# Editing a nanobody against an acyl carrier protein

The starting design was a 122-residue nanobody resting against the helices of its target, an acyl carrier protein from Streptosporangiales. Every structure and binding effect described here was predicted by computation rather than measured.

Target sequence: MSGPVDVERVVHQIICDILGQTPDELGTEQPLAAHGWDSLASLEGLAVLESELGVALDLRAFHAAHTVRQMADLVAGELTLKANTR

Starting nanobody: QVQLQESGGGLVQAGGSLRLSCAASGNIYSDDVTGWYRQAPGKEREFVAGIDWDGKTRYADSVKGRFTISRDNAKNTVYLQMNSLKPEDTAVYYCAVLRLIPDDDSDPSRYWGQGTQVTVSS

Co-folded model of the target and the binder:
């Protein structure tokens, strides 16, 4: 039985798809800007991440993220908040 | 404060064209990005196209070669020219401005229009 969604793996694949790169070409701790991430990619990335993972991301925090790992941490944090329905 | 008003939607036959407009009121900053999103009933909202202040553009793969985003800075208006329309393009289209560097903590980071319906019949 599979466990909880592996947030980093899912985010990694989404970001790679947006950049037109494979996971081998973009490591999760490599700077996204060096791989062509810009403010326009953020427009697409924010929408895809929020829809695929069922979260609402803080735009300021998302824009400040430099790596896939940092973006995945933001998503994981939001998923934890949803789980605590209070 | 930014207010966005979409227009130009409607009913069109497959293979046809439409041009959407997004008129912005208020201040648009050089670090803001403007984009079009769409949402069909029962589906997630998806990115369609975006444009930055310098005129650089980005398109979702599903619309590349068919849609063109452009901006008229004098009119504070962004356009989406949609050619070779398919029934799969049927959706409510939303204009959005993402303010990456807001003036203060109270400013929204995202501004949305009300949406305009595009229906493509086969």
């Amino acid at each position: 039985m599979s466990g909880p969604v592996d947030v980093e793996r899912v985010v990694h694949q989404i970001i790679c798809d947006i950049l037109g790169q494979t996971p081998d070409e973009l490591g999760t701790e490599q700077p996204l800007a060096a791989h062509g991430w810009d403010s326009l990619a953020s427009l697409e990335g924010l929408a895809v991440l929020e829809s695929e993972l069922g979260v609402a991301l803080d735009l300021r925090a998302f824009h400040a993220a430099h790596t896939v790992r940092q973006m995945a941490d933001l998503v994981a944090g939001e998923l934890t908040l949803k789980a605590n329905t209070r | 404060q930014v207010q966005l008003q979409e227009s130009g939607g409607g009913l069109v036959q497959a293979g046809g064209s439409l041009r959407l407009s997004c008129a912005a009121s208020g201040n648009i900053y050089s670090d803001d990005v403007t984009g079009w999103y769409r949402q069909a009933p029962g589906k997630e909202r998806e990115f369609v196209a975006g444009i930055d202040w310098d005129g650089k553009t980005r398109y979702a793969d599903s619309v590349k070669g068919r849609f063109t985003i452009s901006r008229d800075n004098a009119k504070n208006t962004v356009y989406l020219q949609m050619n070779s329309l398919k029934p799969e393009d049927t959706a409510v289209y939303y204009c959005a401005v993402l303010r990456l560097i807001p003036d203060d903590d109270s400013d929204p980071s995202r501004y949305w229009g009300q949406g305009t319906q595009v229906t493509v019949s086969s």

Residues are numbered sequentially along each chain, without an antibody numbering scheme.

At the center, the nanobody's Val33 in CDR1 and its framework residues Tyr37 and Phe47 gathered around target Leu43. On one side, CDR2 covered target Leu40, with Lys56 and Arg58 forming salt bridges to target Asp38 and Glu44, respectively. On the other, CDR3 laid Leu98 and Leu100 against target Leu59, and paired Asp105 with target Arg60 and Arg110 with target Glu50.

A script chose the edits, building each candidate from the incumbent, the best design so far.

## Arg58Leu/Ser109Tyr

Predicted binding after Arg58Leu/Ser109Tyr was far worse than that of the starting design. Besides its salt bridge, the nanobody's Arg58 had hydrogen-bonded to the backbone of target Ile18 and lain against target Leu40 and Ala41, while Ser109 had touched target Leu59. The candidate could not be placed reliably. Losing arginine's polar contacts is a plausible cause, though the bulky tyrosine may have contributed.

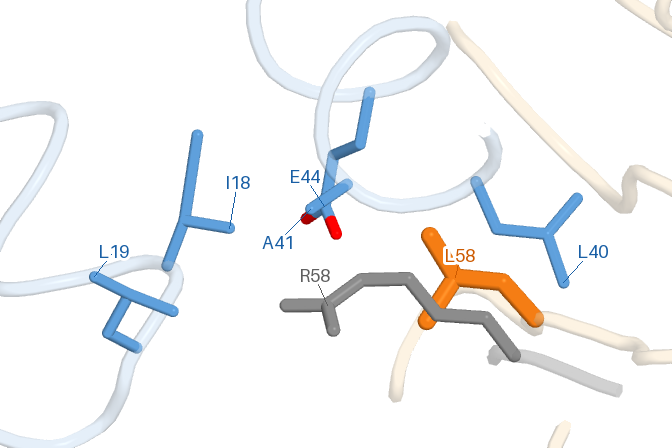
Arg58Leu near target Ile18, Leu40, Ala41 and Glu44, with the old side chain gray, the new one orange and target residues blue. Each close-up shows one of several predicted models, with close polar atoms joined by dashes; the description keeps to bonds found in a majority of the models.

## Pro102Glu/Ser109Asp

For Pro102Glu/Ser109Asp, binding was expected to rise, and this candidate became the incumbent. The replaced CDR3 residues had rested on target Arg60 and Leu59, whereas Glu102 only grazed target His63 and Asp109 only grazed target Leu59. Nearby, however, the nanobody's Asp107 gained a salt bridge to target Arg60. A more acidic loop, freed of one proline, may have settled better around that positive charge.

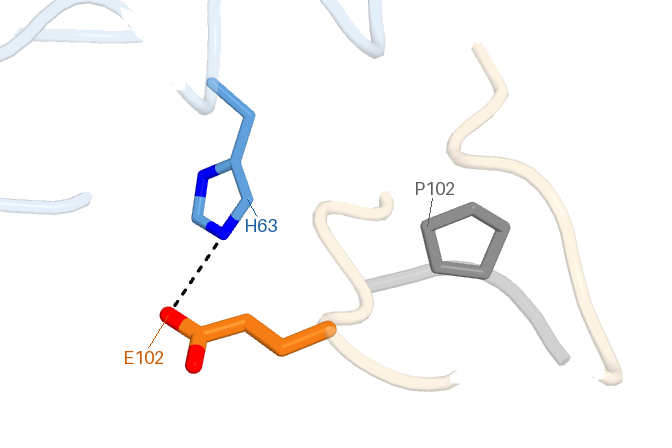
Pro102Glu beside target His63, with the old binder laid onto the new pose.

## Asp52Tyr/Ser106Arg

Built from the new incumbent, Asp52Tyr/Ser106Arg was predicted to be the weaker binder. The nanobody's Asp52 had sat against target Leu40, but Tyr52 hydrogen-bonded to target Ser51 and the backbone of Ala47 in a different pose. In CDR3, Arg106 lost serine's faint contact with target Arg60. The new hydrogen bonds apparently did not make up for leaving the earlier arrangement.

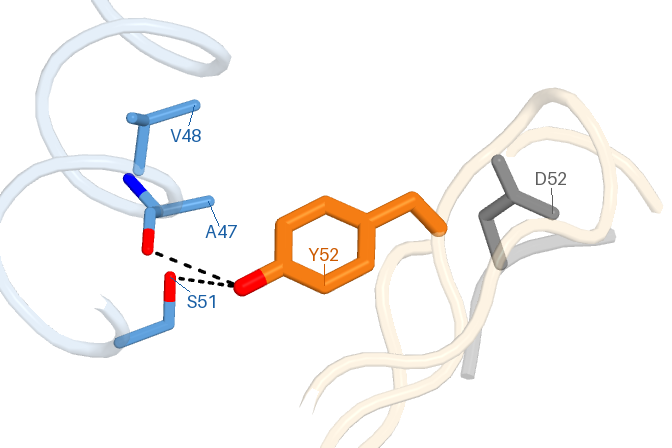
Asp52Tyr with target Ala47, Val48 and Ser51, the old binder overlaid on the new pose.

## Pro108Lys/Arg110Leu

Modelled binding after Pro108Lys/Arg110Leu was worse than the incumbent's. In CDR3, Pro108 had leaned on target Leu59 and Arg60, while Lys108 found no lasting partner. Leu110 gave up arginine's contacts with target Leu46 and Glu50, although framework Arg45 took over the salt bridge. The nanobody's Asp107 also lost its bridge to target Arg60, suggesting that an added positive charge suited this stretch poorly.

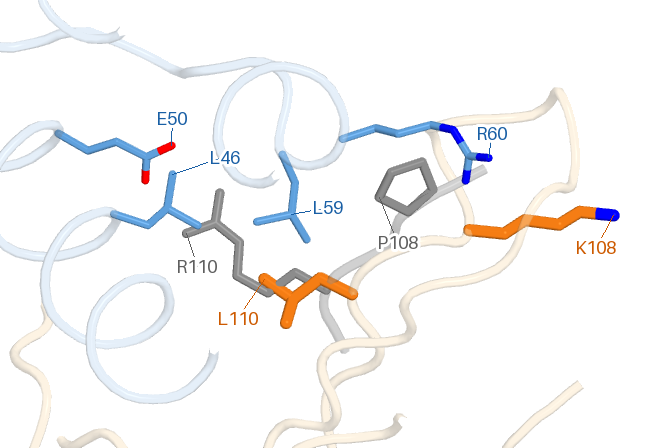
Pro108Lys/Arg110Leu with target Leu46, Glu50, Leu59 and Arg60.

## Asp52Ile

With Asp52Ile, binding was predicted to fall. This CDR2 position lay against target Leu40 both before and after, and the nanobody's Arg110 even gained contact with target Leu59. Isoleucine would seem a natural neighbor for leucine, and the contacts do not explain the loss.

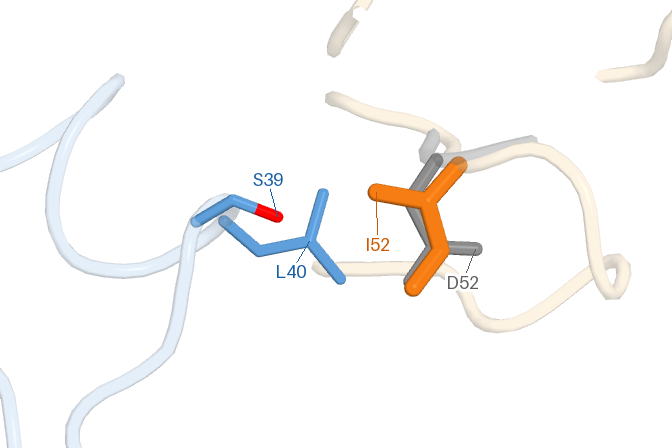
Asp52Ile beside target Ser39 and Leu40.

## Lys56Arg/Arg110Ser

The Lys56Arg/Arg110Ser candidate was the stronger predicted binder and replaced the incumbent. Both edits surrendered salt bridges: Arg56 in CDR2 no longer paired with target Asp38, and Ser110 in CDR3 left target Glu50 and Leu46 for Leu59. Framework Arg45 again picked up target Glu50, while the nanobody's Leu98 moved from target Ser42 and Leu43 to Leu59 and His63. The small serine may have let CDR3 seat better, but neither edit was tested alone.

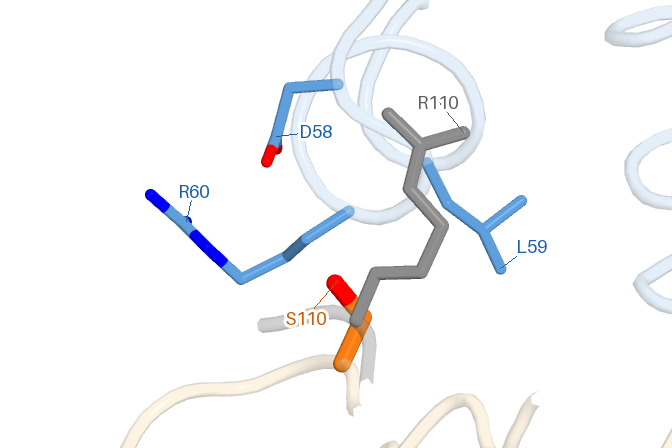
Arg110Ser with target Asp58, Leu59 and Arg60, the old binder overlaid on the new pose.

## Leu98Thr/Asp109Gly

Computed binding after Leu98Thr/Asp109Gly was far worse than the incumbent's. In CDR3, Leu98 had spanned target Leu59, Arg60 and His63, and Asp109 had by now formed a salt bridge with that arginine. The shorter Thr98 reached only target Leu43, and Gly109 merely brushed target Leu59. Framework Tyr37 also lost its hold on target Leu43 and Ala47, so the disturbance seems to have spread to the center.

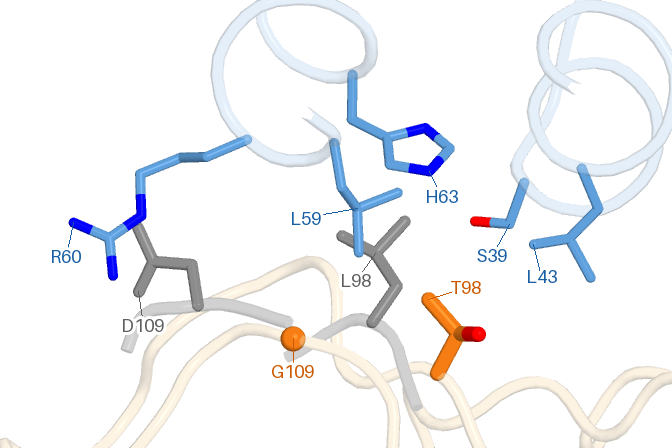
Leu98Thr/Asp109Gly with target Leu43, Leu59, Arg60 and His63.

## Asp109Asn

For Asp109Asn, binding was expected to fall steeply. Asparagine has nearly the shape of aspartate but no charge, and it replaced the salt bridge to target Arg60 with hydrogen bonds to target Asp58 and Arg60. The nanobody's Tyr37 also let go of target Leu43. This single edit suggests that, in this incumbent, the charge at 109 did work that neutral hydrogen bonds could not.

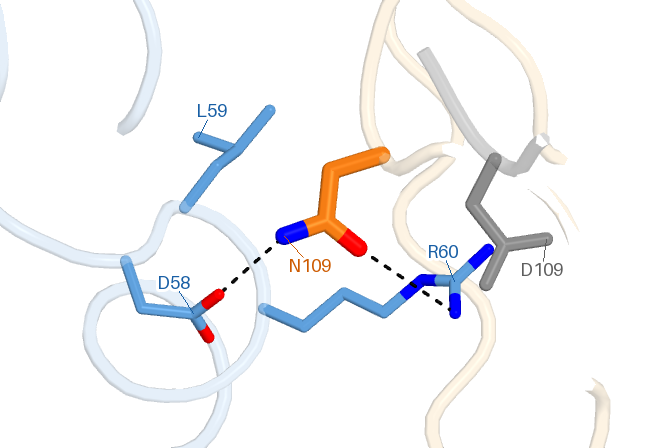
Asp109Asn with target Asp58, Leu59 and Arg60, the old binder overlaid on the new pose.

## Arg58Leu

Made alone on the incumbent, Arg58Leu gave a far weaker predicted binder, with no dependable pose. Leucine could in principle cover target Leu40 and Ala41, but it can neither pair with target Glu44 nor donate a side-chain hydrogen bond to the backbone of target Ile18. Arginine's charged tip probably helped anchor CDR2.

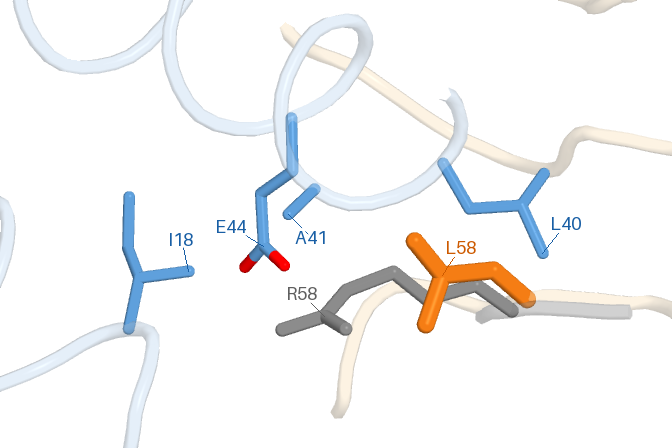
Arg58Leu laid onto the earlier design's pose, near target Ile18, Leu40, Ala41 and Glu44.

## Thr57Arg

Predicted binding after Thr57Arg was on par with that of the incumbent, which stayed in place. Both side chains at this CDR2 position only skimmed target Leu40, which may be why a large change in size and charge mattered so little.

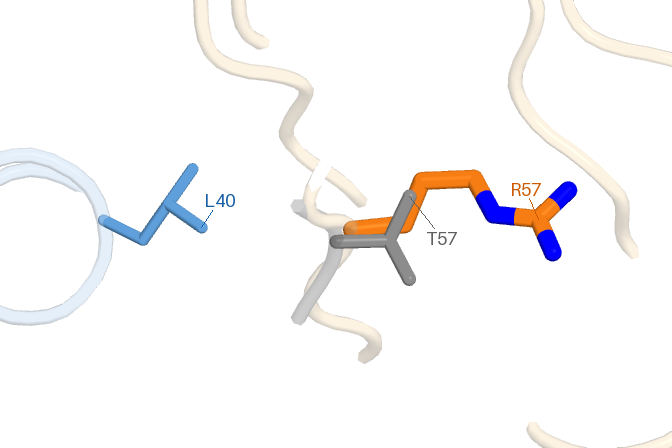
Thr57Arg beside target Leu40.

## Arg58Ile/Leu98Gln

For Arg58Ile/Leu98Gln, modelled binding dropped sharply. Ile58 touched target Leu40 and Glu44 without arginine's salt bridge or backbone hydrogen bond. Gln98 lay against target Leu43 and Leu59 but missed Arg60 and His63. Although the nanobody's Arg56 gained a bridge to target Asp38, its Tyr37 came away from target Leu43 and Ala47. Either edit could have done the damage.

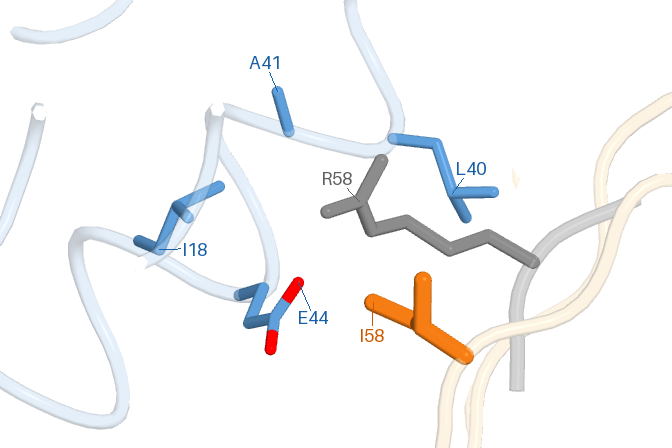
Arg58Ile with target Ile18, Leu40, Ala41 and Glu44.

## Pro108Asp

The Pro108Asp candidate was predicted to be the stronger binder and became the incumbent. By this stage Pro108 in CDR3 had no stable contact with the target, whereas Asp108 rested against target Arg60. No salt bridge appeared, but the added contact and a negative charge near arginine could account for the gain.

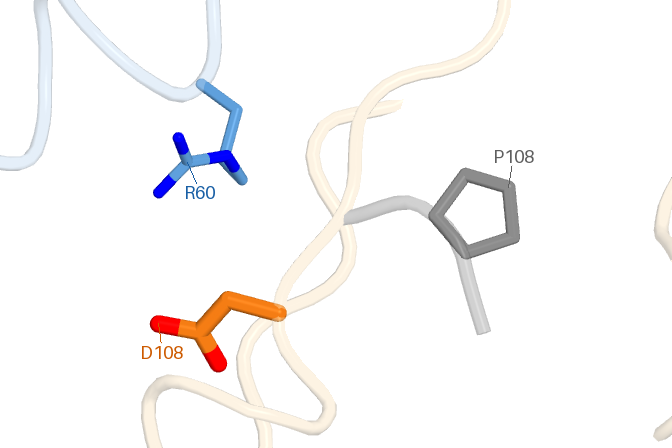
Pro108Asp beside target Arg60, the old binder overlaid on the new pose.

## Arg58Phe/Leu98Thr

Computed binding after Arg58Phe/Leu98Thr was far worse than the new incumbent's, and no trustworthy pose emerged. Phenylalanine could not reproduce the salt bridge to target Glu44, and threonine offered less surface for target Leu59, Arg60 and His63. The pair probably weakened CDR2 and CDR3 at once.

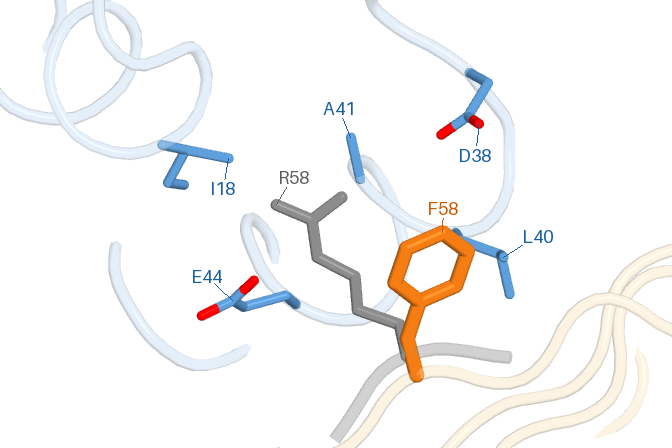
Arg58Phe laid onto the earlier design's pose, near target Asp38, Leu40, Ala41 and Glu44.

## Val33Thr/Arg99Asp

For Val33Thr/Arg99Asp, binding was expected to hold, and the incumbent was kept. Thr33 in CDR1 preserved valine's contacts with target Ser39 and Leu43 and added a hydrogen bond to that serine. Position 99 in CDR3 had no consistent target partner either way. The nanobody's Asp52 came close to target Asp38, and their repulsion may have offset the new bond.

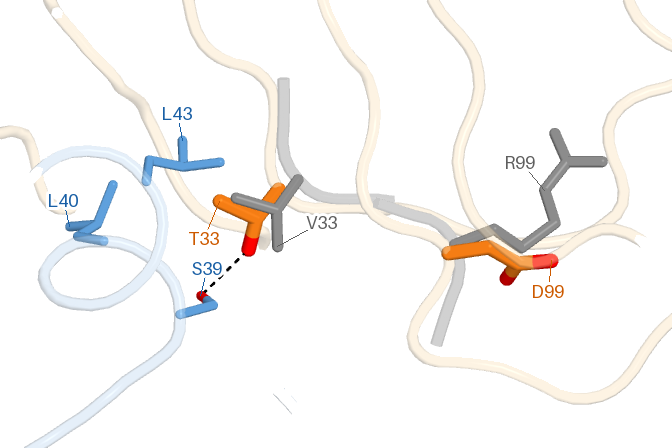
Val33Thr/Arg99Asp with target Ser39, Leu40 and Leu43.

## Arg58Trp/Leu98Asn

The Arg58Trp/Leu98Asn candidate was a far weaker predicted binder than the incumbent. Its placement was too uncertain to read new contacts. Tryptophan brought bulk but no charge for target Glu44, while the small, polar asparagine was presumably a poor substitute for leucine against target Leu59.

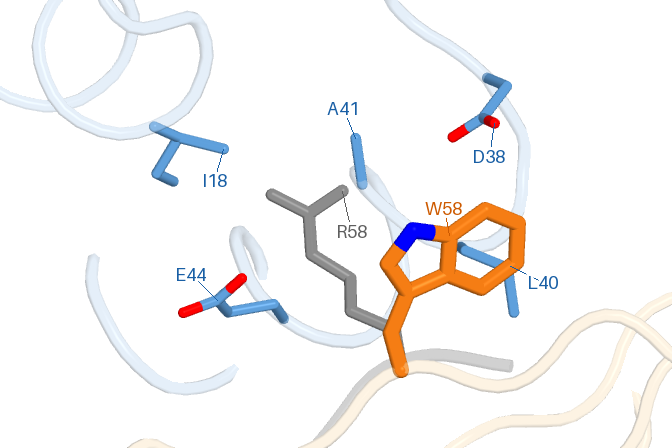
Arg58Trp laid onto the earlier design's pose, near target Asp38, Leu40, Ala41 and Glu44.

## Ile51Thr/Leu98Pro

Modelled binding after Ile51Thr/Leu98Pro was much poorer than the incumbent's. Position 51 in CDR2 hardly reached target Leu40 before or after. Pro98 kept target Leu59 and His63 but traded Arg60 for Leu43, and framework Trp112 slid from target Leu46 to Leu59. Proline may have distorted CDR3, though the threonine could also have unsettled the nanobody's own fold.

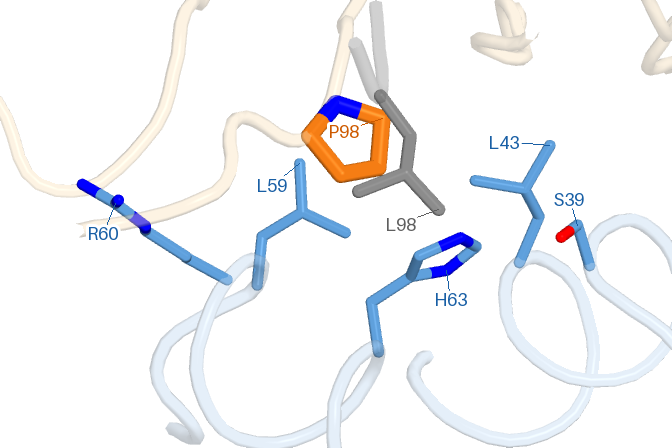
Leu98Pro with target Leu43, Leu59, Arg60 and His63.

## Asp52Pro/Leu98Arg

With Asp52Pro/Leu98Arg, binding was predicted to fall a long way. Pro52 still met target Leu40, but Arg98 lay on target Leu43 and Leu59, without leucine's contacts to Arg60 and His63. The pose shifted, separating the nanobody's Val33 from target Ser39 and its Tyr37 from target Leu43. A long, positive side chain may have been hard to fit near target Arg60, although the proline's share is unknown.

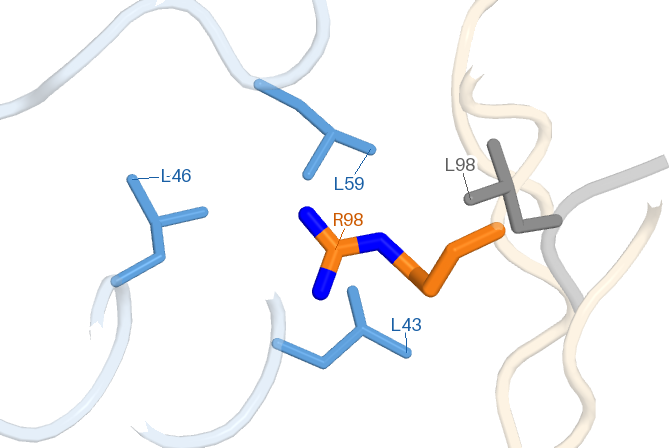
Leu98Arg with target Leu43, Leu46 and Leu59, the old binder overlaid on the new pose.

## The final design: Lys56Arg/Pro102Glu/Pro108Asp/Ser109Asp/Arg110Ser

The best design overall was the Pro108Asp candidate, which also carried Pro102Glu/Ser109Asp and Lys56Arg/Arg110Ser. Its predicted binding was far better than the starting design's, and its interface was modelled with confidence.

Final nanobody: QVQLQESGGGLVQAGGSLRLSCAASGNIYSDDVTGWYRQAPGKEREFVAGIDWDGRTRYADSVKGRFTISRDNAKNTVYLQMNSLKPEDTAVYYCAVLRLIEDDDSDDDSYWGQGTQVTVSS

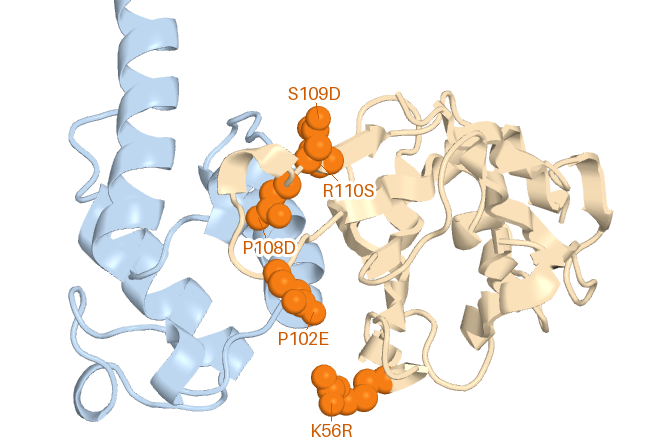
The final complex, with the target pale blue, the binder pale orange and side chains that differ from the start as orange spheres.

## What this target wants from a binder

The predictions favored a hydrophobic center with complementary charges on either side. The nanobody's Val33, Tyr37 and Phe47 surrounded target Leu43, and several large losses coincided with Tyr37 losing its hydrogen bond to that residue's backbone.

Toward the target's acidic residues, they favored arginine: the nanobody's Arg58 for target Glu44, and its Arg45 for target Glu50. Every candidate with a hydrophobic or aromatic replacement at 58 fared far worse, including Arg58Leu alone.

Around target Leu59, Arg60 and His63, they favored leucine at nanobody position 98 and an acidic CDR3. All replacements of Leu98 fared badly, though each came with a second edit. Single edits supported aspartate at both 108 and 109, even though Asp109 was not among the final design's main contacts. The small Ser110 also fitted here, but arrived as half of a pair.

The predictions argued against removing the charge at nanobody positions 58 or 109 and, less directly, against adding positive charge near target Arg60. They also favored leaving the nanobody's Asp52 in place, since a more hydrophobic side chain there did worse despite facing target Leu40.